What a Binder Needs on the Ribonuclease P Protein

The surface this binder covers is greasy and positively charged at once, so a good partner has to satisfy both characters. It belongs to the ribonuclease P protein component from Pseudomonadota, the protein that assists a catalytic RNA in trimming precursor transfer RNAs. Everything below, structures and binding effects alike, is computational prediction; no laboratory measurement went into it.

Target sequence: MQVTKLKKRREYLSFGMNCTKLVLPSMIILLKETEVEGNVAVGYTASKKVGNAVCRNFAKRRMKAVFDEVVKGNDSFELPKHQGYMMNWIARPYILKRDYSKMVRETQKALTDFFKSAGDV
Starting binder, 68 residues: SAEADFEIVYALSDIMLEELEEGGSFSYSDINHYMSMIEKGMKVVKGTPHEGDLKELLDKIKVQKALQ

Computed backbone of the complex, before any changes:
């Protein structure tokens, strides 16, 4: 599985309200299918509602750490056959104080449940 | 939830506004799509401070659209 990152604001803006969303206490994950089989393209968003620049950078670092642990560093993570995905991880204000281990566990469960359902269809 | 919907609309719209303020451009269709999304979000959070936050973004995007 290959991991790439979203590079331009236009790629972030390709997400809309009709995308699949996983709502967690610390973040919202928007997902779209792509034709780039075996690839996950990921971006991180922290708006002004999260806080100042220091807070927003911290939020992005926490989301990247969770992604690296749950997806990139997880040998059990599998995409549905013949599928690629784009993801936009949107920070919620609670990310500034959520216990990191709990954030990992809830994110891992949400993604596992989602990709199991996607594979069953 | 209404709170999660607000957060999505705000975050995506803030990205569009930042690009426009930095001199980027979008098609009229893309800008109108985002303006409509913001208006729908404002209805979802009507009567709360979140409505005002979205109104501010909408007004700023309207200004940028007019300058494009």
């Amino acid at each position: 599985m290959q991991v790439t990152k979203l590079k331009k604001r236009r790629e972030y803006l390709s997400f809309g309200m009709n995308c699949t969303k996983l709502v967690l206490p610390s973040m919202i994950i928007l997902l779209k299918e792509t034709e780039v089989e075996g690839n996950v393209a990921v971006g991180y968003t922290a708006s002004k509602k999260v806080g100042n620049a220091v807070c927003r950078n911290f939020a992005k670092r926490r989301m990247k750490a969770v992604f690296d642990e749950v997806v990139k560093g997880n040998d059990s993570f599998e995409l549905p056959k013949h599928q690629g995905y784009m993801m936009n991880w949107i920070a919620r204000p609670y990310i500034l104080k959520r216990d990191y281990s709990k954030m990992v566990r809830e994110t891992q469960k949400a993604l596992t449940d989602f990709f199991k359902s996607a594979g069953d269809v | 939830s209404a709170e999660a919907d607000f957060e999505i609309v705000y975050a995506l719209s803030d990205i569009m506004l930042e690009e426009l303020e930095e001199g980027g451009s979008f098609s009229y269709s893309d800008i109108n799509h985002y303006m409509s999304m913001i208006e729908k979000g404002m209805k979802v959070v009507k009567g709360t401070p979140h409505e005002g936050d979205l109104k501010e973004l909408l007004d700023k995007i309207k200004v940028q659209k007019a300058l494009q």

On the target, the nonpolar side is supplied by residues such as Leu13, Phe15, Val23, Ile28, Leu30 and Ile90, and the positive charge by Arg9, Lys21, Lys48, Lys49 and Arg92. The binder meets them mostly with its first helix, with help from the loop after it and from its second helix. Each round changes one or two binder residues in the parent sequence, which is the best design so far. What would you expect each time?

1. Real talk: are Glu7 to Phe and Glu18 to Gly, made together, bad news for binding? Both sit on helix 1. In the parent sequence, Glu7 packs against the target's Ile28 and Arg92 and forms a salt bridge with Arg92, while Glu18 forms one with Arg9. Yes, binding is predicted to suffer badly, and the parent sequence stays. Phe7 now rests on Lys49 and Pro93, and at Gly18 only the binder's backbone hydrogen-bonds to Arg9. The likely reason is that two acids facing two arginines have gone, though the pair can't be split into separate blame.

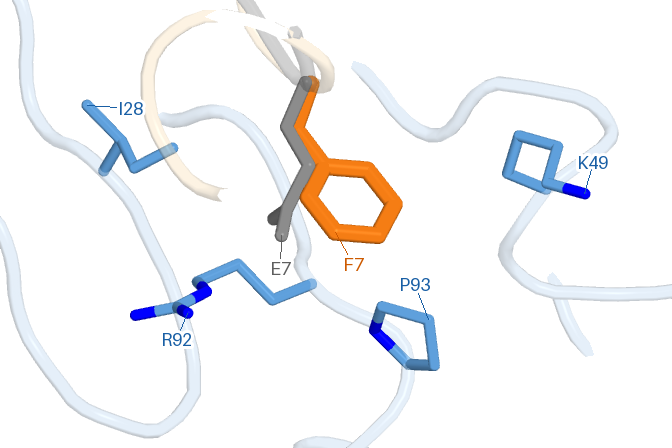
Glu7 to Phe, with the old side chain in gray, the new one in orange and the target's Ile28, Lys49, Arg92 and Pro93 in blue. These views use one predicted model apiece and draw its polar contacts as dashes; the text counts only contacts that most of the models share.

2. How would Ile8 to Thr and Met37 to Ile change the interaction with the target? Ile8, on helix 1, lies against Met17, Ile28 and Leu30; Met37, on helix 2, also packs on Met17. Together the changes are predicted to weaken it, so neither is kept. Thr8 still reaches Met17 and Leu30 but loses Ile28, and Ile37 keeps Met17. Thr is smaller and more polar than Ile, which probably suits this nonpolar patch less well, but the change at 37 may share the cost.

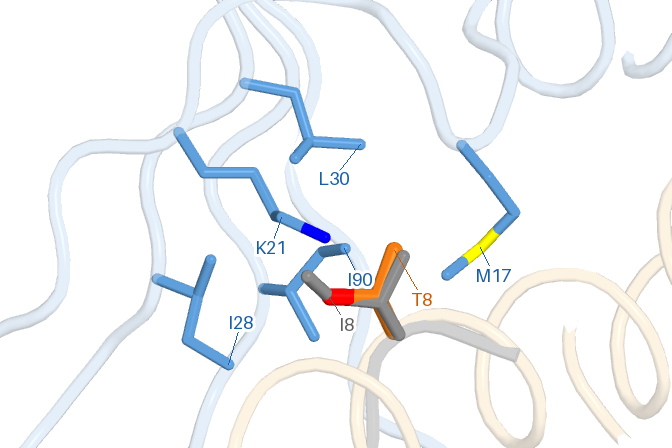
Ile8 to Thr, beside the target's Met17, Lys21, Ile28, Leu30 and Ile90.

3. Could you give a verdict on Ala11 to Ile with Phe26 to Trp: a help, a hindrance, or neither? Ala11, on helix 1, touches the target's Ile90. Phe26, in the loop after that helix, packs on Arg10 and Leu13. A hindrance, by prediction, and the parent sequence stands. Ile11 actually gains neighbors, touching Thr45, Ala46 and Ser47 as well as Ile90, and Trp26 keeps both of its partners. Elsewhere, though, Leu12 loses Phe15 and Ile15 loses Thr45. Perhaps the added bulk disturbs the neighboring contacts; which change is responsible stays open.

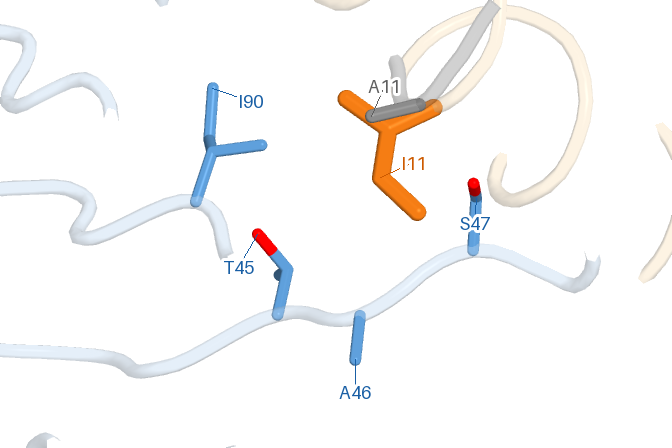
Ala11 to Ile, with the target's Thr45, Ala46, Ser47 and Ile90.

4. What happens to binding in the Glu18 to Gln variant? This is a single change on helix 1, at the residue whose salt bridge reaches the target's Arg9. Binding likely stays put, and the parent sequence is left as it was. Gln18 makes only glancing contact with Arg9. Gln is close to Glu in size but has no charge, so the salt bridge is apparently worth little here. One possibility is that Glu19 and Glu22, which also pair with Arg9, make it dispensable.

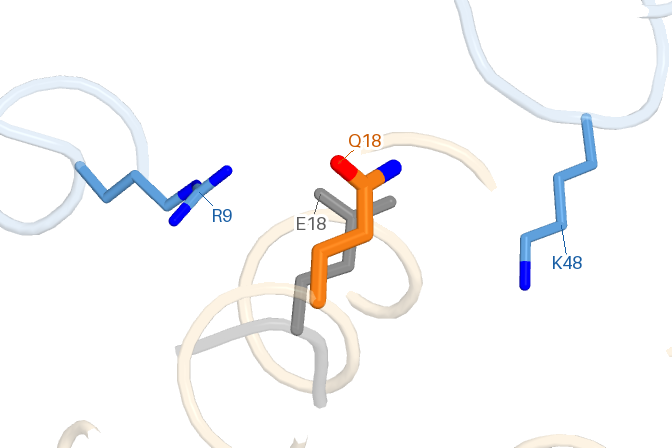
Glu18 to Gln, with the target's Arg9 and Lys48.

5. Is Tyr10 to Lys an upgrade over the parent sequence? Tyr10, on helix 1, lays its aromatic side chain against the target's Ser47 and Lys49. No, it's a predicted downgrade, and Tyr10 stays. Lys10 hardly meets Ser47 and no longer packs on Lys49, and the salt bridge between the binder's Asp53 and Lys49 disappears too. A likely reason is charge: the change puts a positive side chain into an already positive neighborhood and gives up an aromatic ring.

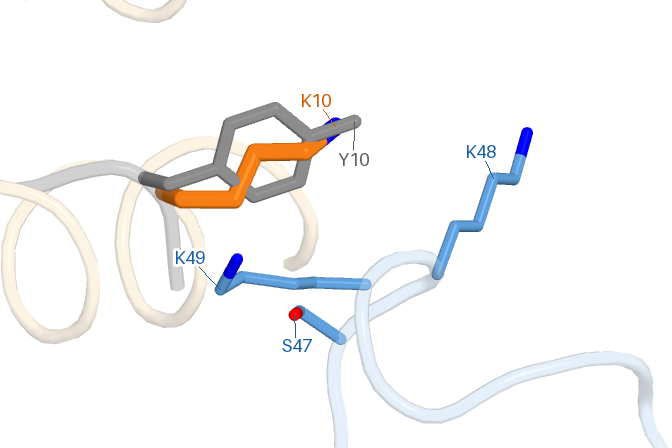
Tyr10 to Lys, with the target's Ser47, Lys48 and Lys49.

6. Is the variant with Ile8 to Tyr and Phe26 to Glu a stronger binder? Ile8 still packs on the target's Met17, Ile28 and Leu30, and Phe26 on Arg10 and Leu13. No, it is predicted to be much weaker, and both changes are dropped. Tyr8 finds plenty to touch, namely Gly16, Met17, Lys21 and Leu30, and its side chain hydrogen-bonds to the backbone of Gly16, but Ile28 is lost. Glu26 only grazes Arg9. Trading a nonpolar ring for an acid beside Leu13 probably hurts, though Tyr8 may contribute.

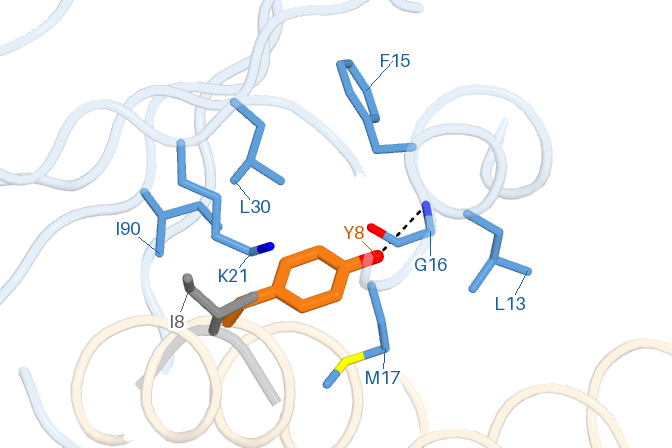
Ile8 to Tyr, among the target's Leu13, Phe15, Gly16, Met17, Lys21, Leu30 and Ile90.

7. Real talk again: are Glu7 to Thr and Glu18 to Trp bad news? Glu7 holds its salt bridge with the target's Arg92 and packs on Ile28; Glu18 pairs with Arg9. Yes, binding is predicted to suffer, and the parent sequence remains. Thr7 keeps Ile28 but lets go of Arg92, while Trp18 packs on Arg9 without an opposite charge. Since Gln18 alone changed little, the lost acid at 7 is a reasonable suspect, but Trp is far bulkier than Gln and can't be cleared.

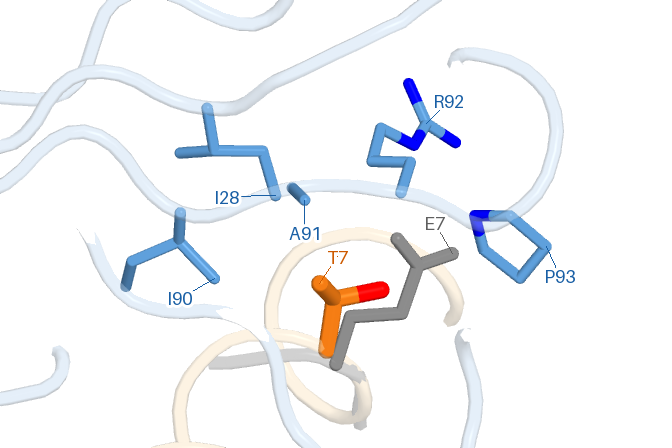
Glu7 to Thr, with the target's Ile28, Ile90, Ala91, Arg92 and Pro93.

8. How would Tyr10 to Trp change the interaction? Here one aromatic residue replaces another at the spot that packs on the target's Ser47 and Lys49. It is predicted to weaken it, so Tyr10 remains. Trp10 keeps both contacts, yet elsewhere Ala11 loses Ile90 and Ile15 loses Tyr12, while Ile8 gains Lys21. Trp is larger than Tyr, and the extra size may unsettle the neighbors. Where Lys lacked the ring, Trp may simply have too much of it.

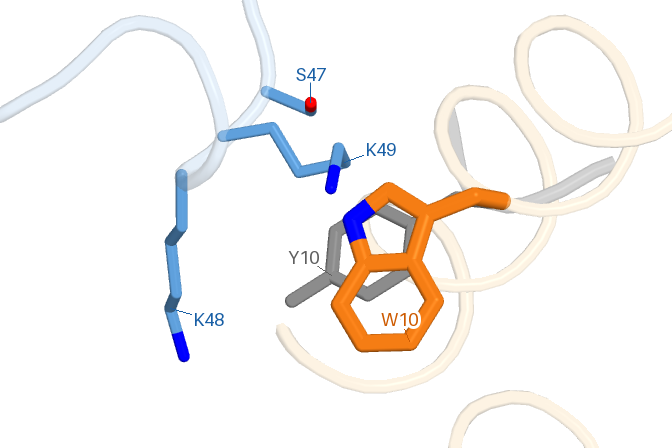
Tyr10 to Trp, with the target's Ser47, Lys48 and Lys49.

9. What's your verdict on Phe6 to Lys: a help, a hindrance, or neither? Phe6, on helix 1, packs on the target's Lys49. A help, by prediction, and Lys6 joins the parent sequence. Surprisingly, Lys6 has no lasting contact with the target at all. Around it, Ala4 gains Ile28 and Asp30 gains Arg10, but Tyr10 loses Ser47, Phe26 loses Leu13, and Leu12 swaps Phe15 for Leu13. These contacts don't explain the gain.

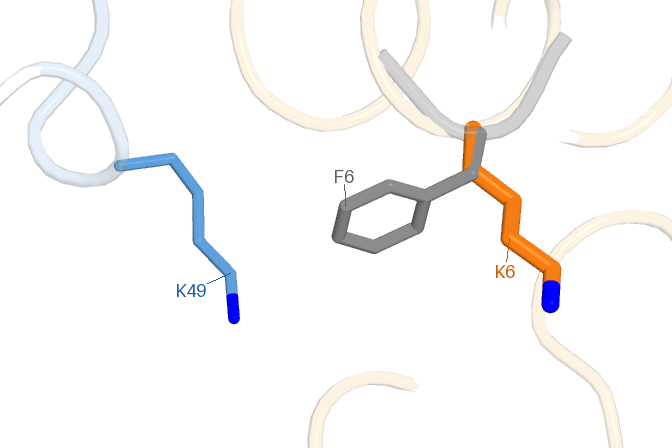
Phe6 to Lys, with the target's Lys49.

10. What happens to binding when Ala11 becomes His and Met16 becomes Val? Ala11 touches the target's Ile90, and Met16, further along helix 1, packs on Leu13. Binding likely goes down, and by a lot; neither change is carried on. His11 looks busy, packing on Thr45, Ser47 and Ile90 and hydrogen-bonding to Ser47 and to the backbone of Ala91. Val16 still meets Leu13. But Glu7 loses its packing on Arg92, and Asp14 its hydrogen bond to the backbone of Lys48. As with Ile11, a larger side chain at 11 gains contacts in a losing pair, so crowding is a fair guess.

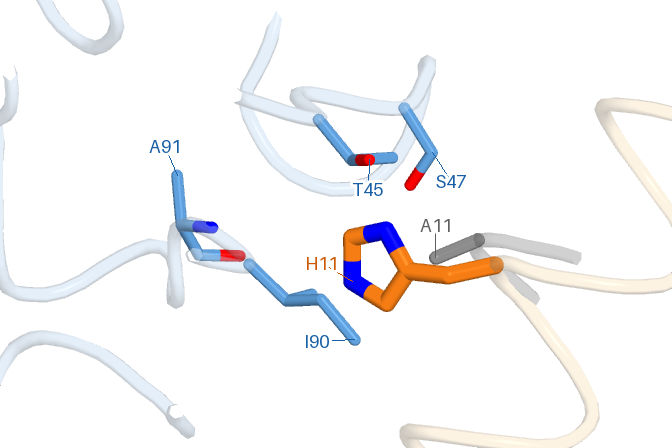
Ala11 to His, with the target's Thr45, Ser47, Ile90 and Ala91.

11. Are Asp14 to Glu and Glu19 to Arg together an upgrade over the parent sequence? Both are on helix 1. Asp14 packs on the target's Ser47 and hydrogen-bonds to the backbone of Lys48; Glu19 packs on Arg9 and forms a salt bridge with it. Yes, a predicted upgrade, and both changes are kept. Glu14 retains the hydrogen bond and now packs on Lys48 too, while Arg19 packs on Arg9 and Leu13. The longer acid plausibly suits Lys48. Arg beside Arg9 is harder to explain, and the two effects aren't separated.

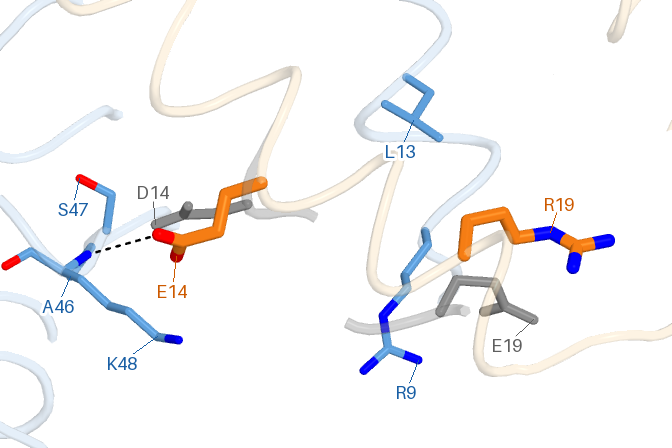
Asp14 to Glu and Glu19 to Arg, with the target's Arg9, Leu13, Ala46, Ser47 and Lys48.

12. Is the variant with Glu14 to Lys and His33 to Asp a stronger binder? Glu14 packs on the target's Ser47 and Lys48 and hydrogen-bonds to the latter's backbone; His33, on helix 2, hydrogen-bonds to the backbone of Leu13. No, it is predicted to be far weaker, and the parent sequence holds. Lys14 turns to Ala46 and Ser47, with a hydrogen bond to Ala46's backbone, but lies near the like charge of Lys60. Asp33 has no steady partner. Reversing the charge at 14 probably hurts, with the loss at 33 perhaps adding to it.

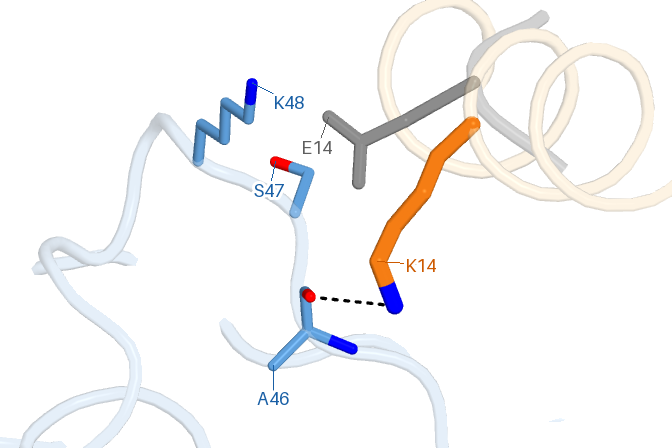
Glu14 to Lys, with the target's Ala46, Ser47 and Lys48.

13. Are Glu14 to Met and Tyr34 to Leu bad news, or good? Glu14 has the contacts just described, and Tyr34, on helix 2, packs on the target's Leu13. Bad news: binding is predicted to drop sharply, and both changes are discarded. Met14 still packs on Ser47 and Lys48 but can't replace the acid's hydrogen bond, and Leu34 no longer holds on to Leu13. Losing the negative charge near Lys48 is a likely part of the cost, and losing the aromatic ring at 34 may be another.

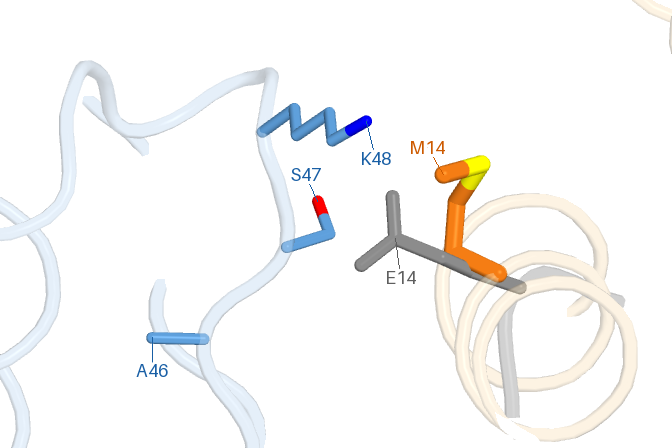
Glu14 to Met, with the target's Ala46, Ser47 and Lys48.

14. How would Glu14 to Gly, on its own, change the interaction? The acid that packs on the target's Ser47 and Lys48 is reduced to almost nothing. It is predicted to weaken it, and Glu14 stays. Gly14 has no lasting contact with the target. Arg19 loses Leu13 and sits close to the like-charged Arg9, and His33 loses its hydrogen bond to Leu13's backbone. With no second change to share the blame, this loss suggests that the side chain at 14 matters in its own right.

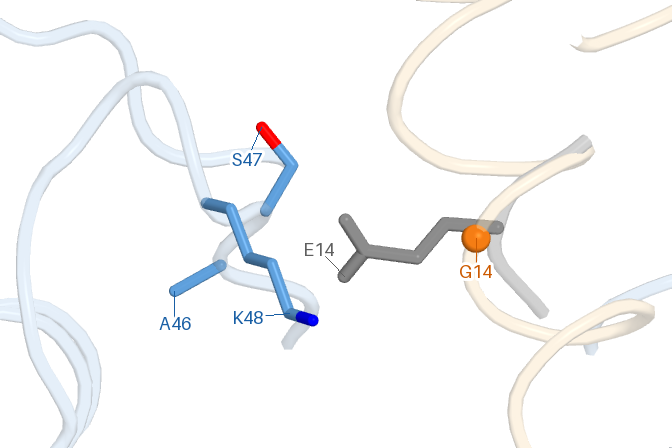
Glu14 to Gly, with the target's Ala46, Ser47 and Lys48.

15. Ala4 to Val with Leu12 to Lys: a help, a hindrance, or neither? Ala4, near the start of helix 1, packs on the target's Val23 and Ile28. Leu12 lightly brushes Tyr12, Leu13, Phe15 and Asn88. A serious hindrance, by prediction, so the parent sequence is unchanged. Val4 keeps both partners, while Lys12 has only a hydrogen bond to the backbone of Phe15. A charged side chain among mostly nonpolar and aromatic neighbors is the likelier problem, though Val4 isn't tested alone.

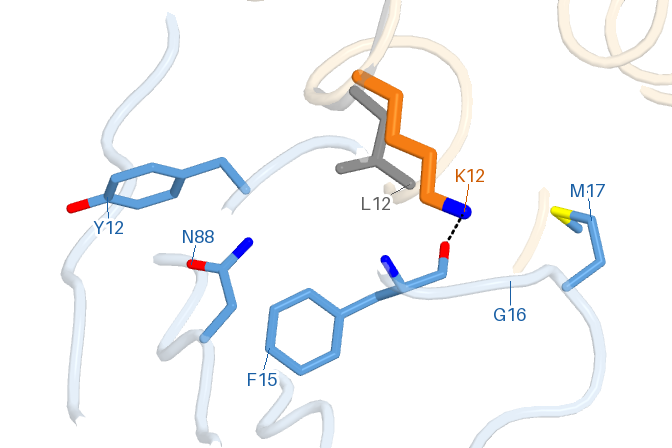
Leu12 to Lys, with the target's Tyr12, Phe15, Gly16, Met17 and Asn88.

16. What happens to binding in the variant with Tyr34 to Val and Met37 to Phe? Both residues are on helix 2: Tyr34 packs on the target's Leu13, and Met37 lightly meets Leu13 and Phe15. Binding likely goes down, and neither change is kept. Val34 still touches Leu13, and Phe37 gains Gly16 and Met17, but Ile15 loses Arg9 and Leu13. Val, like Leu before it, lacks Tyr's aromatic ring, which may be what position 34 misses. Phe37 could also be involved.

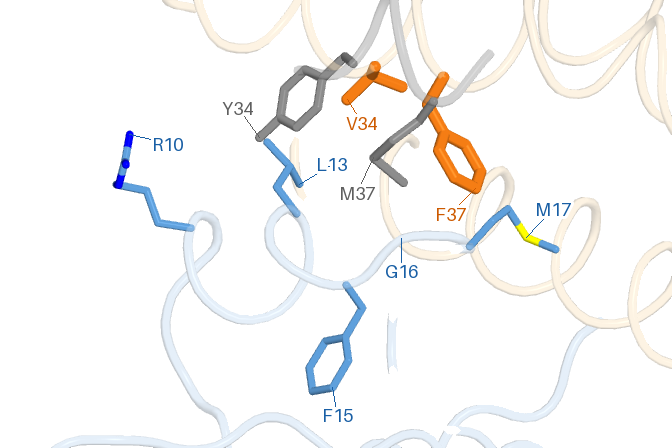
Met37 to Phe and Tyr34 to Val, with the target's Arg10, Leu13, Phe15, Gly16 and Met17.

17. Are Lys6 to Phe and Asp30 to Leu an upgrade over the parent sequence? The first restores the original residue at 6, where Lys has no steady contact. The second removes an acid on helix 2 that packs on the target's Arg10 and forms a salt bridge with it. Yes, a predicted upgrade, and both changes are kept. Phe6 packs on Lys49 again, and Leu30 lightly meets Leu13 and Met17. Nonpolar Leu may suit those two neighbors, but the contacts don't show which change brings the gain.

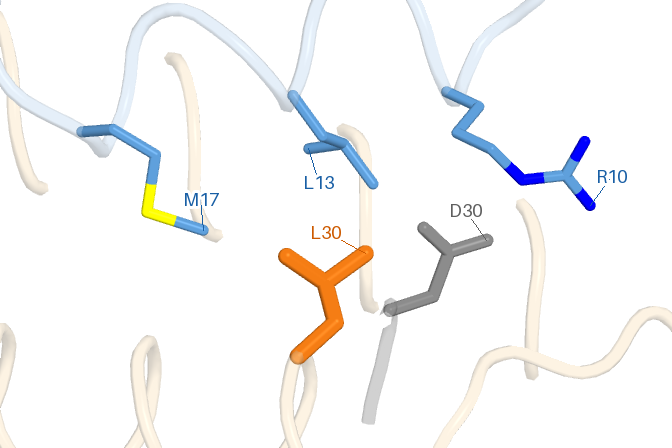
Asp30 to Leu, with the target's Arg10, Leu13 and Met17.

18. Is the variant with Asp5 to Gly and Phe26 to Leu a stronger binder? Asp5, on helix 1, forms a salt bridge with the target's Lys21, and Phe26 packs on Leu13. No, it is predicted to bind about as well, and the parent sequence stays. Gly5 makes no lasting contact, while Leu26 still packs on Leu13. Leu is nonpolar like Phe, which probably helps it stand in. The salt bridge at 5 seems to add little, unless Leu26 is quietly compensating.

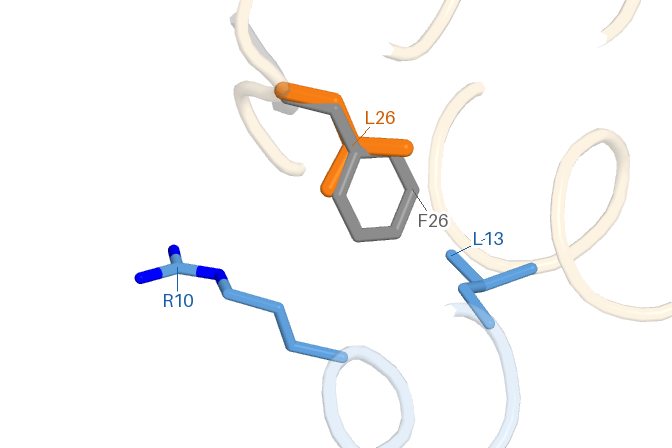
Phe26 to Leu, with the target's Arg10 and Leu13.

The best design is therefore the one from round 17. It differs from the start by Asp14 to Glu, Glu19 to Arg and Asp30 to Leu, with Phe6 back in its original place, and it is predicted to bind far more strongly than the start.

Final binder: SAEADFEIVYALSEIMLERLEEGGSFSYSLINHYMSMIEKGMKVVKGTPHEGDLKELLDKIKVQKALQ

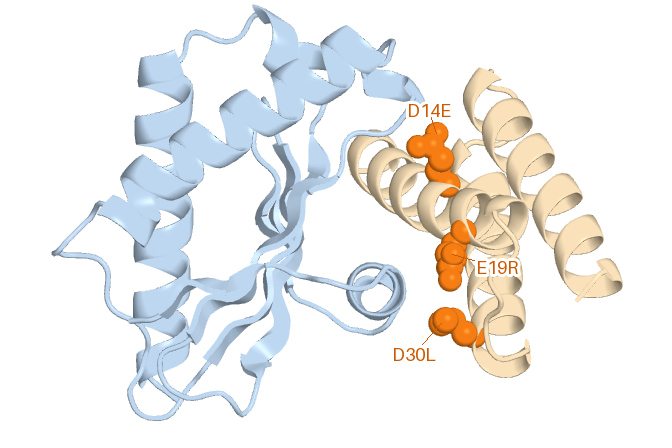
The whole final complex, with the target in pale blue, the binder in pale orange and the side chains that differ from the start as orange spheres.

So what does this target want from a binder? The predictions favor a first helix that is nonpolar where the target is nonpolar and acidic where it is positive. Position 8 favors Ile against Met17, Ile28 and Leu30, and position 12 favors Leu near Phe15, although their replacements were always tested in pairs. Position 10 is clearer: Tyr does better than either Lys or Trp, each tried alone. Position 11 seems to prefer small Ala, since both larger residues came in losing pairs despite extra contacts.

Among the charges, Glu14 near Lys48 has the firmest support: Gly alone weakens predicted binding, and Lys and Met do badly in pairs. Glu7 opposite Arg92 looks valuable too, though both its replacements came with a change at 18. Not every salt bridge earns its place. Gln serves as well as Glu at 18, Asp5 looks expendable, and Asp30 gave way to Leu in a winning pair. Arg19 also arrived in a winning pair, so it is tolerated despite facing Arg9, but it is no rule to copy.

Around the edge, position 26 favors a nonpolar residue of moderate size, Phe or Leu, over Glu or perhaps Trp. Tyr34 and Met37 look best left alone, as each replacement came in a weaker pair. Position 6 is forgiving, having accepted both Phe and Lys. Above all, the predictions advise against positive charge at positions 10, 12 and 14, and against counting contacts as if each one were a gain.